Fitting a nanobody to a PadR family regulator

A surface that mixes greasy side chains with charged and polar ones poses a chemical problem: a binder must cover the first kind without burying the second unpaired. The target here, a PadR family transcriptional regulator from Cytophagales (possibly just one domain of it), presents such a surface across helices, strands and loops. The binder is a nanobody of 123 residues. All structures and binding effects below are computed, and none has been tested by experiment.

Target sequence: MTTKGNYLGEFEELVLVSVAALMDEAYGVSIMNYIATEAGRDVNISAVHEVLKRLQRKGYLKSRMGGATQERGGRRKRYFNLTVSGRKNLEEAIRTKLQLYKQVPNFSLKLT

Starting nanobody: QVQLQESGGGLVQAGGSLRLSCTTSGLTLNVLEISWFRQAPGEEREFVGAITVFWGDTDYADSVKGRFTISRDNAKNTFYLQMNSLKTEDTAVYYCAARVAIIGRISGEKLYWGQGTQVTVSS

Predicted structure:
């Protein structure tokens, strides 16, 4: 039995996979830049942080404060990692898409 | 572009209190953090404290911890530096600064400065 509203929205999924891909280096700006570079989507930092807050409330992310930067005036960053629940939900979302994709006749997906 | 205006500076006796304001306007969607710096004559600009826009995390220089507090109003366009138990060595021009996220292939962060407000603490 699944709870109502348990699935990931498209942008939520994109942010969640980006956090996973960035490993221990995922913070607001690095996530924004990763999405711009790897998915070709320019998003503003406030949209990224709104989704990060939502994913944390859902229990899919946890956060920590990193160490201060070496620059004068540099600040500690809030870093994000997937929780066990977040990883399981991301994998399920991907698995579901792949399962449906396999049913598409005469279609091929190029992976590099 | 984000614009910053400080206000609230002035003359105050040692042991007194003063509250500075930093009003933000313009392009604010990519502002990550509002920070306060100060500069006394002949010295380098010194970090005082900061507050992050989206998570409310604060940090303070050791020299002001317990005496200074950063907050924001409910309208989210004004940030305050509450300065208590002021000392003569707190005399400086105080600046607010906005750390702005820069999107792009070589993206990073950029710091924008206000014009400063003078705080003078007399003995």
């Amino acid at each position: 039995m699944t709870t109502k509203g348990n699935y990931l929205g498209e942008f939520e999924e994109l942010v969640l996979v980006s956090v996973a891909a960035l490993m221990d280096e995922a913070y607001g700006v690095s996530i924004m830049n990763y999405i711009a570079t790897e998915a070709g989507r320019d998003v503003n930092i406030s949209a990224v942080h709104e989704v990060l807050k939502r994913l944390q409330r859902k229990g899919y992310l946890k956060s920590r404060m990193g160490g201060a930067t070496q620059e004068r005036g540099g600040r500690r960053k809030r870093y994000f990692n997937l929780t066990v629940s977040g990883r399981k939900n991301l994998e399920e979302a991907i698995r579901t898409k792949l399962q449906l994709y396999k049913q598409v006749p005469n279609f091929s997906l190029k992976l590099t | 572009q984000v614009q910053l205006q400080e206000s609230g500076g002035g003359l105050v006796q040692a042991g007194g209190s003063l509250r500075l304001s930093c009003t933000t306007s313009g392009l604010t969607l990519n502002v990550l953090e509002i920070s306060w710096f100060r500069q006394a004559p002949g010295e380098e600009r010194e970090f005082v404290g900061a507050i992050t826009v989206f998570w409310g995390d604060t940090d303070y220089a050791d020299s002001v911890k317990g005496r200074f507090t950063i907050s924001r109003d409910n309208a989210k366009n004004t940030f305050y530096l509450q300065m208590n138990s002021l000392k003569t060595e707190d005399t400086a021009v105080y600046y607010c600064a906005a750390r702005v996220a820069i999107i792009g292939r070589i993206s990073g962060e950029k710091l924008y400065w206000g014009q400063g407000t003078q705080v003078t603490v007399s003995s």

Residues are numbered sequentially along each chain, with no antibody numbering scheme. Substitutions are always in the binder, whose three variable loops are CDR1, CDR2 and CDR3. Each variant is made from, and compared with, the best design so far.

The first variant is Gly104His, in CDR3, where glycine only grazes target Asn33. The predicted effect on binding is positive, and this becomes the best design so far. Residue 104 now makes a backbone hydrogen bond with Asn33, and binder Glu33 gains a salt bridge to target Arg75. Histidine is less flexible than glycine, so it may help by steadying the loop.

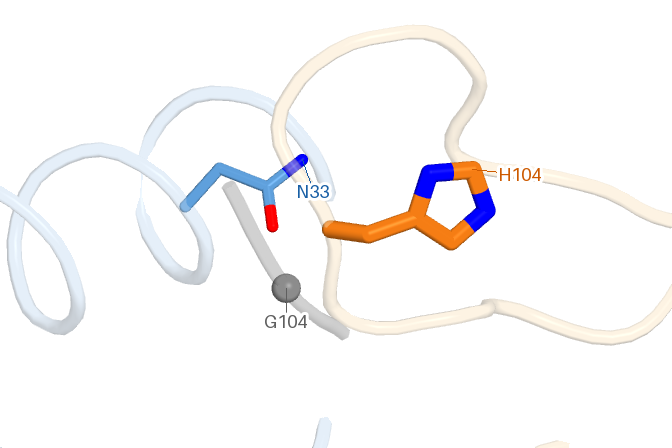
Gly104His beside target Asn33, with the old side chain in gray, the new one in orange and target residues in blue. In every panel, a dashed line is a polar contact in that particular model; the discussion ignores those that don't recur across predictions.

Next comes Leu29Ser/Phe54His/Ile102Val. Leu29 in CDR1 brushes target Asn44, Ile45 and Ser46, while Ile102 in CDR3 brushes target Met32 and Asn33. Phe54 in CDR2 packs against target Ile45, Ser46 and His49, with a backbone hydrogen bond involving Lys53. The model says the interface weakens, so the set is dropped. Both Ser29 and His54 form hydrogen bonds with target Ser46, but His54 and binder Asn30 no longer pack on Ile45. The new polar contacts may not repay uncovering that hydrophobic side chain.

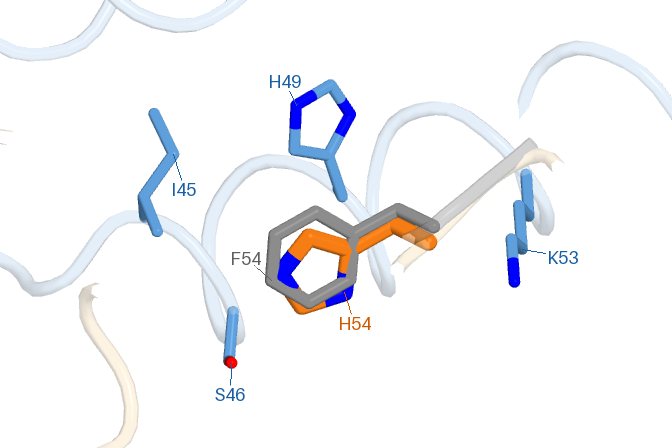
Phe54His with target Ile45, Ser46, His49 and Lys53.

Leu29Ser/Leu32Ile/Phe54His/Ile102Val repeats those three substitutions and adds one in CDR1, where Leu32 rests on target Val29 and Ile45. With this set in place, the binder is predicted to hold the target more tightly, and all four are carried forward. Ile32 packs on Ile45 alone, binder Glu109 takes up contact with Val29, and His54 again bonds to Ser46. Only Leu32Ile separates this variant from the previous one, so it makes the difference in this background. Isoleucine branches close to the backbone and may fit Ile45 more snugly.

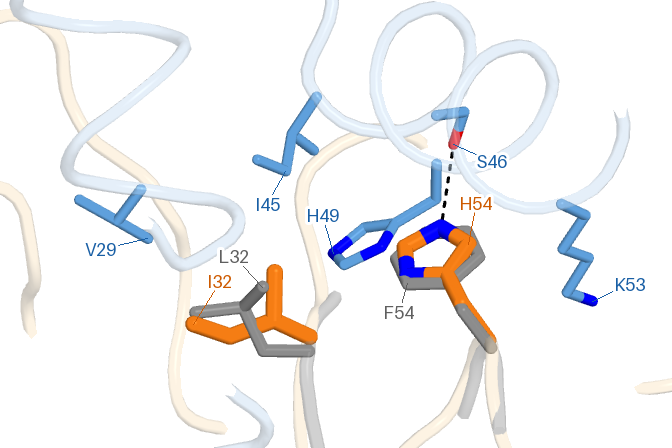
Phe54His and Leu32Ile with target Val29, Ile45, Ser46, His49 and Lys53.

Ser35Trp/Thr58Ser/His104Leu alters two residues without steady target contact, Ser35 in CDR1 and Thr58 in CDR2, along with His104, which at this stage lightly touches target Asn33. The model expects binding to fall sharply, and the variant is set aside. The nanobody docks differently, with neither Trp35 nor Leu104 steadily touching the target. A bulky tryptophan could disturb the neighboring loops, but the cause cannot be assigned to one substitution.

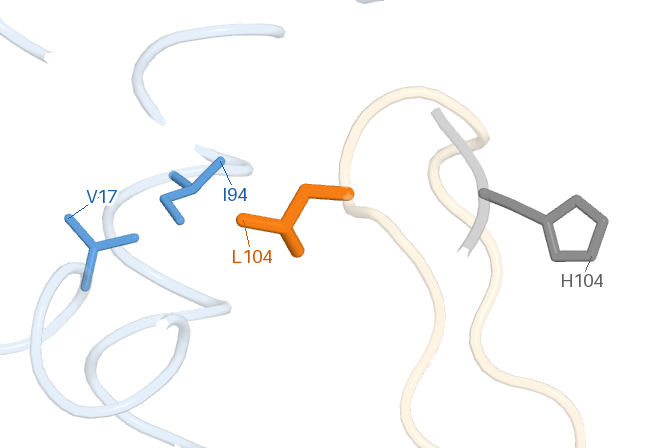
His104Leu near target Val17 and Ile94, with the earlier binder laid onto the variant's pose.

Thr52Ser/Asp59Gly/Ile106Pro changes two CDR2 residues and one in CDR3, none in steady contact with the target. Here predicted binding gets better, and this is now the best design so far. Gly59 just reaches target Gly74, and binder His104 now packs on target Asp42. Proline may stiffen CDR3 in a useful shape, though the contacts say little about which substitution helps.

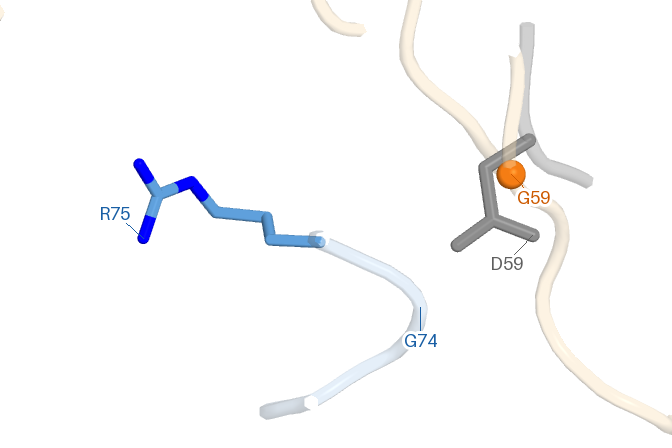
Asp59Gly near target Gly74 and Arg75.

Glu33Asp/Trp55Gln/Gly59Leu/Arg99Gln spans all three loops. Binder Glu33 forms a salt bridge with target Arg75, Arg99 lies against that same arginine despite their like charges, and Gly59 skims target Gly74. Trp55 hydrogen-bonds to target His49 and packs against it, Leu52, Lys53, Gln56, Arg78 and Phe80. The predicted effect is strongly negative, and nothing is kept. The model cannot place this binder with confidence, so there are no new contacts to read. Losing the broad tryptophan ring is a plausible cause, but it is one of four changes.

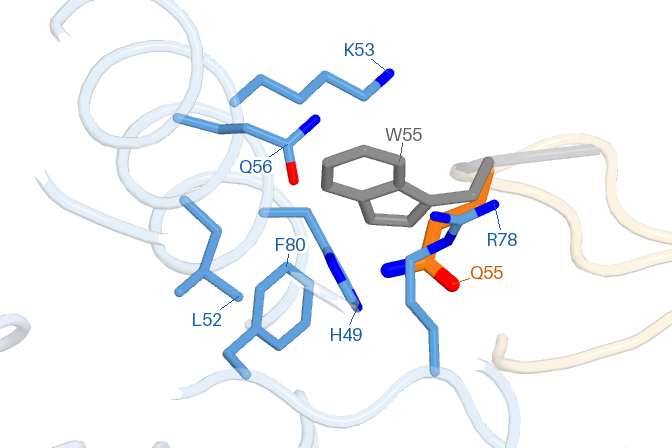
Trp55Gln, laid onto the earlier design's pose, among target His49, Leu52, Lys53, Gln56, Arg78 and Phe80.

Glu33Ser changes only the CDR1 glutamate that packs and pairs with target Arg75. The model says this weakens the interface, so glutamate stays. Serine still hydrogen-bonds to Arg75, but the salt bridge is gone, as is the bond from binder His54 to target Ser46. A short neutral side chain is probably a poorer partner for arginine, especially with the binder's own positive Arg99 nearby.

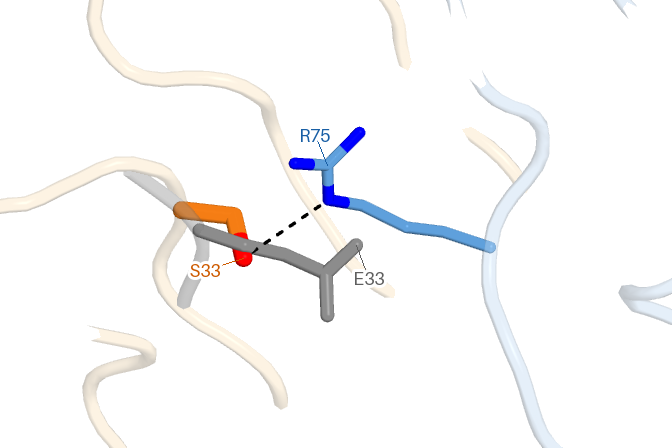
Glu33Ser beside target Arg75.

Trp55Tyr swaps one aromatic for another in CDR2, at the site lined by target His49, Leu52, Lys53, Gln56, Arg78 and Phe80. With tyrosine installed, the binder is expected to bind more loosely, and tryptophan is retained. Tyr55 keeps the hydrogen bond to His49 and much of the packing, but misses Leu52 and Gln56. A single ring seems too small to fill the site.

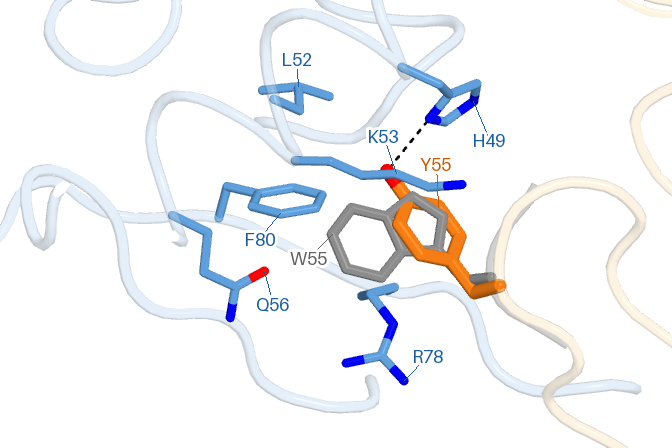
Trp55Tyr among target His49, Leu52, Lys53, Gln56, Arg78 and Phe80.

Ile32Leu/Ile103Pro/His104Gly restores two starting residues and puts a proline in CDR3. Ile32 sits on target Ile45, Ile103 covers target Met32, Ala36 and Asp42, and His104 now hydrogen-bonds to Asp42. The model expects binding to fall steeply, and the set is discarded. Leu32 regains target Val29, but Pro103 and Gly104 make only glancing contacts, and neither reaches Asp42. CDR3 appears to lose its hold, though the leucine may share the blame.

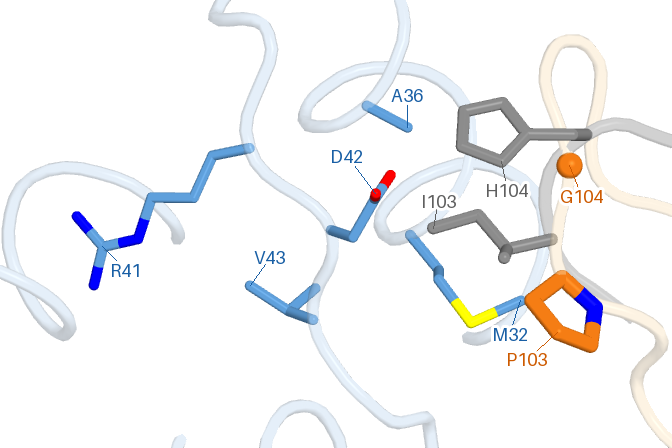
Ile103Pro and His104Gly near target Met32, Ala36, Arg41, Asp42 and Val43.

Asp57Ser/Arg99Lys/His104Asp begins with a CDR2 aspartate that packs on target Met65 and forms a salt bridge with target Arg78. Arg99 lies against target Arg75, and His104 against target Asp42. Predicted binding gets much worse, so these are not carried forward. The binder shifts to another pose, with Ser57 near target Ala21, Leu22 and Glu25 and no steady contact from Lys99 or Asp104. Removing a salt bridge and placing an acid next to Asp42 could each disfavor the earlier pose.

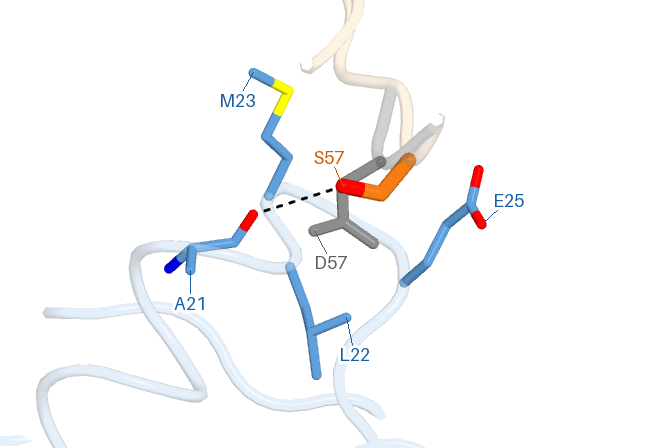
Asp57Ser near target Ala21, Leu22, Met23 and Glu25, with the earlier binder laid onto the variant's pose.

Ile32Met replaces the CDR1 residue resting on target Ile45 with a longer, unbranched one. Its modeled effect on binding is negative, and isoleucine stays. The methionine reaches both Ile45 and target Val29, much as leucine does, while binder Glu109 loses its contact with Val29. Touching more residues need not mean fitting better, and a compact side chain seems to suit this spot.

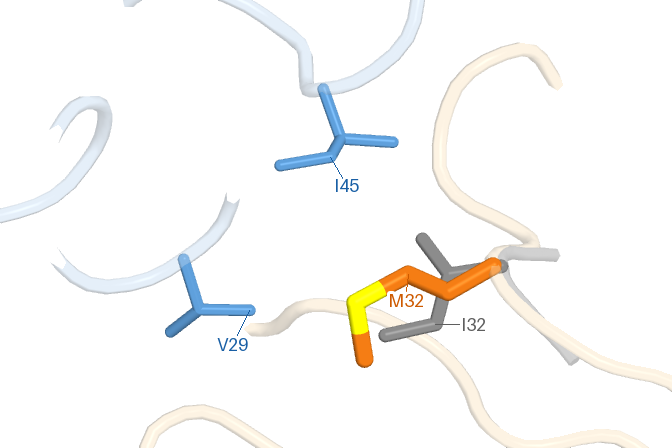
Ile32Met with target Val29 and Ile45.

Asp57Ser now appears alone, changing the partner of target Met65 and Arg78. The model says it greatly weakens the interface, so aspartate is kept. Serine scarcely reaches either residue, and binder Trp55 loses its packing on target His49, Leu52 and Gln56. Since Arg78 also lines the tryptophan's site, the salt bridge probably helps seat this whole stretch of CDR2.

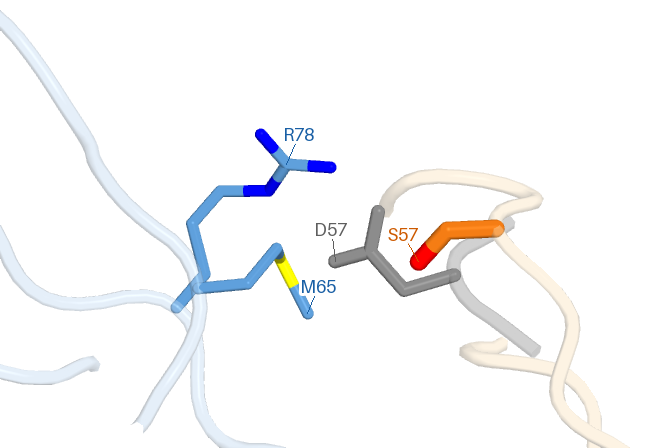
Asp57Ser with target Met65 and Arg78.

His54Gln changes the CDR2 residue that hydrogen-bonds to target Ser46 and packs against it and His49. With glutamine there, the binder is predicted to bind far more loosely, and histidine remains. Gln54 keeps the packing and the backbone bond involving target Lys53, but loses the hydrogen bond to Ser46. Binder Ile32 also slips off target Ile45, and Trp55 off target Leu52. A rigid ring may hold this region in register better than a flexible amide.

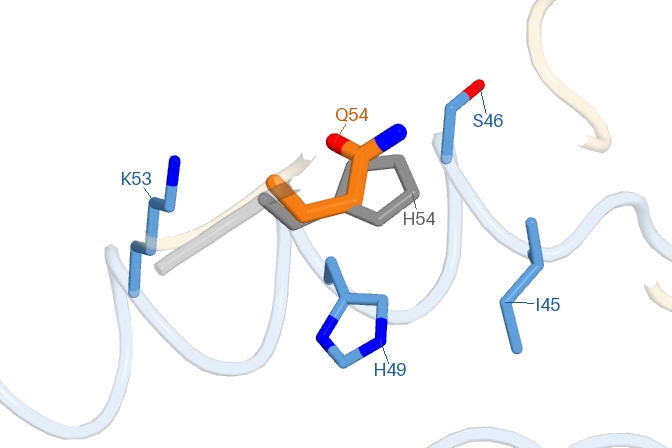
His54Gln with target Ile45, Ser46, His49 and Lys53.

Val102Leu enlarges a CDR3 residue that only brushes target Met32. The model expects binding to hold, and the best design so far is unchanged. Binder residues 102 and 104 gain backbone hydrogen bonds with target Asn33, while binder Ala101 loses its packing on Met32. These small shifts appear to cancel, and the leucine side chain finds nothing to pack against.

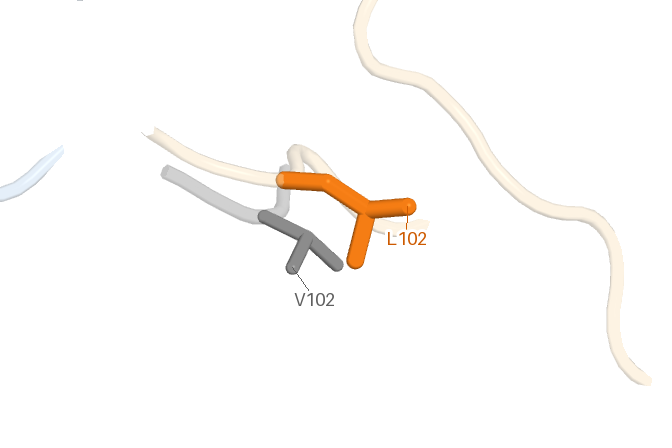
Val102Leu, with no target residue close enough to be drawn.

Glu33Pro/Gly59Tyr/Ile103Val/Ser107Arg alters the partner of target Arg75, the glycine near target Gly74, and the isoleucine on target Met32, Ala36 and Asp42. The fourth residue, Ser107 in CDR3, skims target Val29 and Asn33. Predicted binding gets far worse, and the variant is dropped. No reliable pose emerges. Proline cannot keep the Arg75 salt bridge and tyrosine may crowd the target's loop, but neither explanation is tested separately.

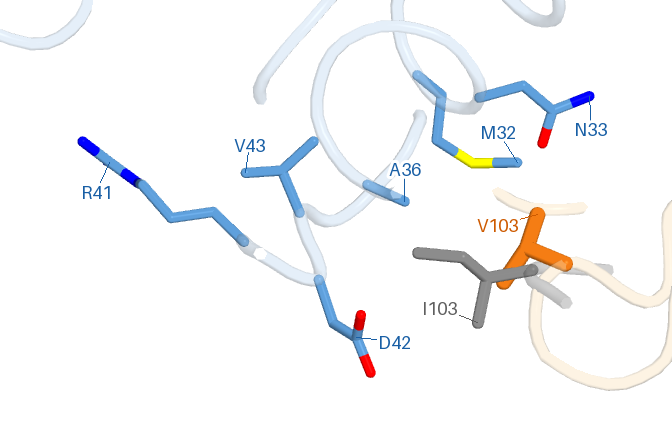
Ile103Val, laid onto the earlier design's pose, near target Met32, Asn33, Ala36 and Asp42.

Ile103Thr puts a smaller, more polar residue at the CDR3 position covering target Met32, Ala36 and Asp42. The predicted effect is about neutral, and isoleucine stays. Threonine touches those residues and target Asn33 only lightly. Close packing here therefore seems less important than the structure suggests.

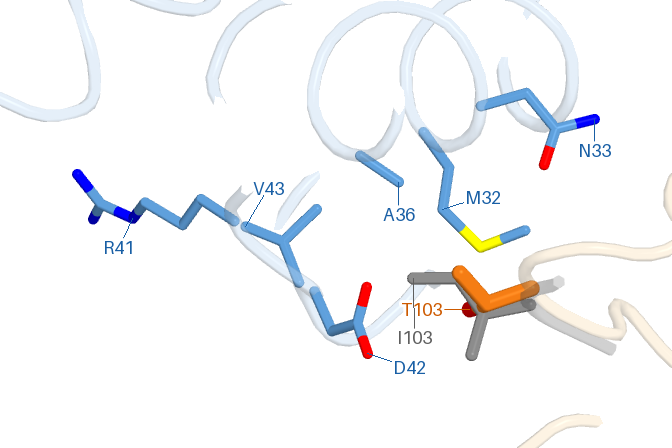
Ile103Thr near target Met32, Asn33, Ala36 and Asp42.

Asn30Glu/Asp57Glu/Gly108Tyr changes a CDR1 residue grazing target Ile45, the aspartate paired with target Arg78, and a CDR3 glycine skimming target Val29, Met32 and Asn33. The model says the interface weakens greatly, and the set is not kept. Glu57 preserves the salt bridge and the packing on target Met65, yet binder Trp55 pulls away from target His49 and Leu52. Glu30 still only grazes Ile45, and Tyr108 makes no steady contact. The longer acid may displace CDR2, or the tyrosine may reshape CDR3.

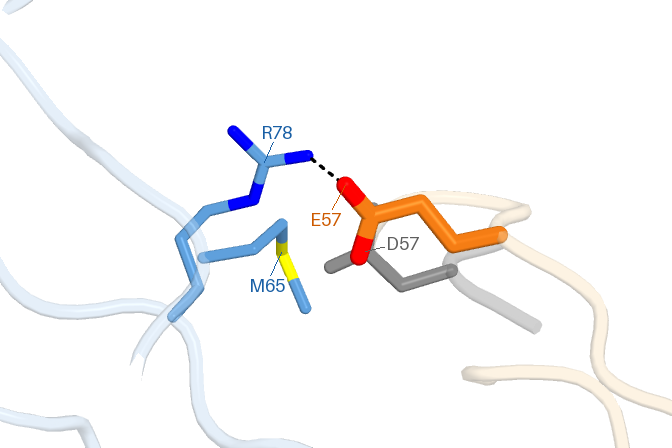
Asp57Glu with target Met65 and Arg78.

The best design overall is the one reached with Thr52Ser/Asp59Gly/Ile106Pro, which also carries Gly104His and Leu29Ser/Leu32Ile/Phe54His/Ile102Val. It is predicted to bind far better than the start, and its interface is modeled with confidence.

Final nanobody: QVQLQESGGGLVQAGGSLRLSCTTSGLTSNVIEISWFRQAPGEEREFVGAISVHWGDTGYADSVKGRFTISRDNAKNTFYLQMNSLKTEDTAVYYCAARVAVIHRPSGEKLYWGQGTQVTVSS

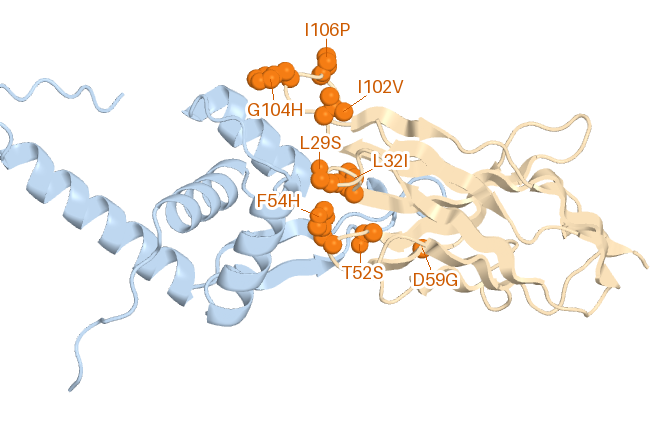
The final complex, with the target in pale blue, the binder in pale orange and side chains that differ from the start as orange spheres.

For this target, the predictions favor an interface centered on CDR2: tryptophan at binder position 55 to fill the site between target His49, Leu52 and Phe80, aspartate at 57 to pair with target Arg78, and histidine at 54 to bond with target Ser46. In CDR1 they favor a compact isoleucine at 32 against target Ile45 and a glutamate at 33 against target Arg75. In CDR3 they favor histidine at 104 beside target Asp42, while 102 tolerates leucine and 103 threonine. They argue against neutralizing either acid, shrinking the ring at 55, or placing flexible side chains at 32 and 54. Sets that put large aromatics at the peripheral positions 35, 59 or 108 also fare poorly in the model, although those substitutions are never tried alone.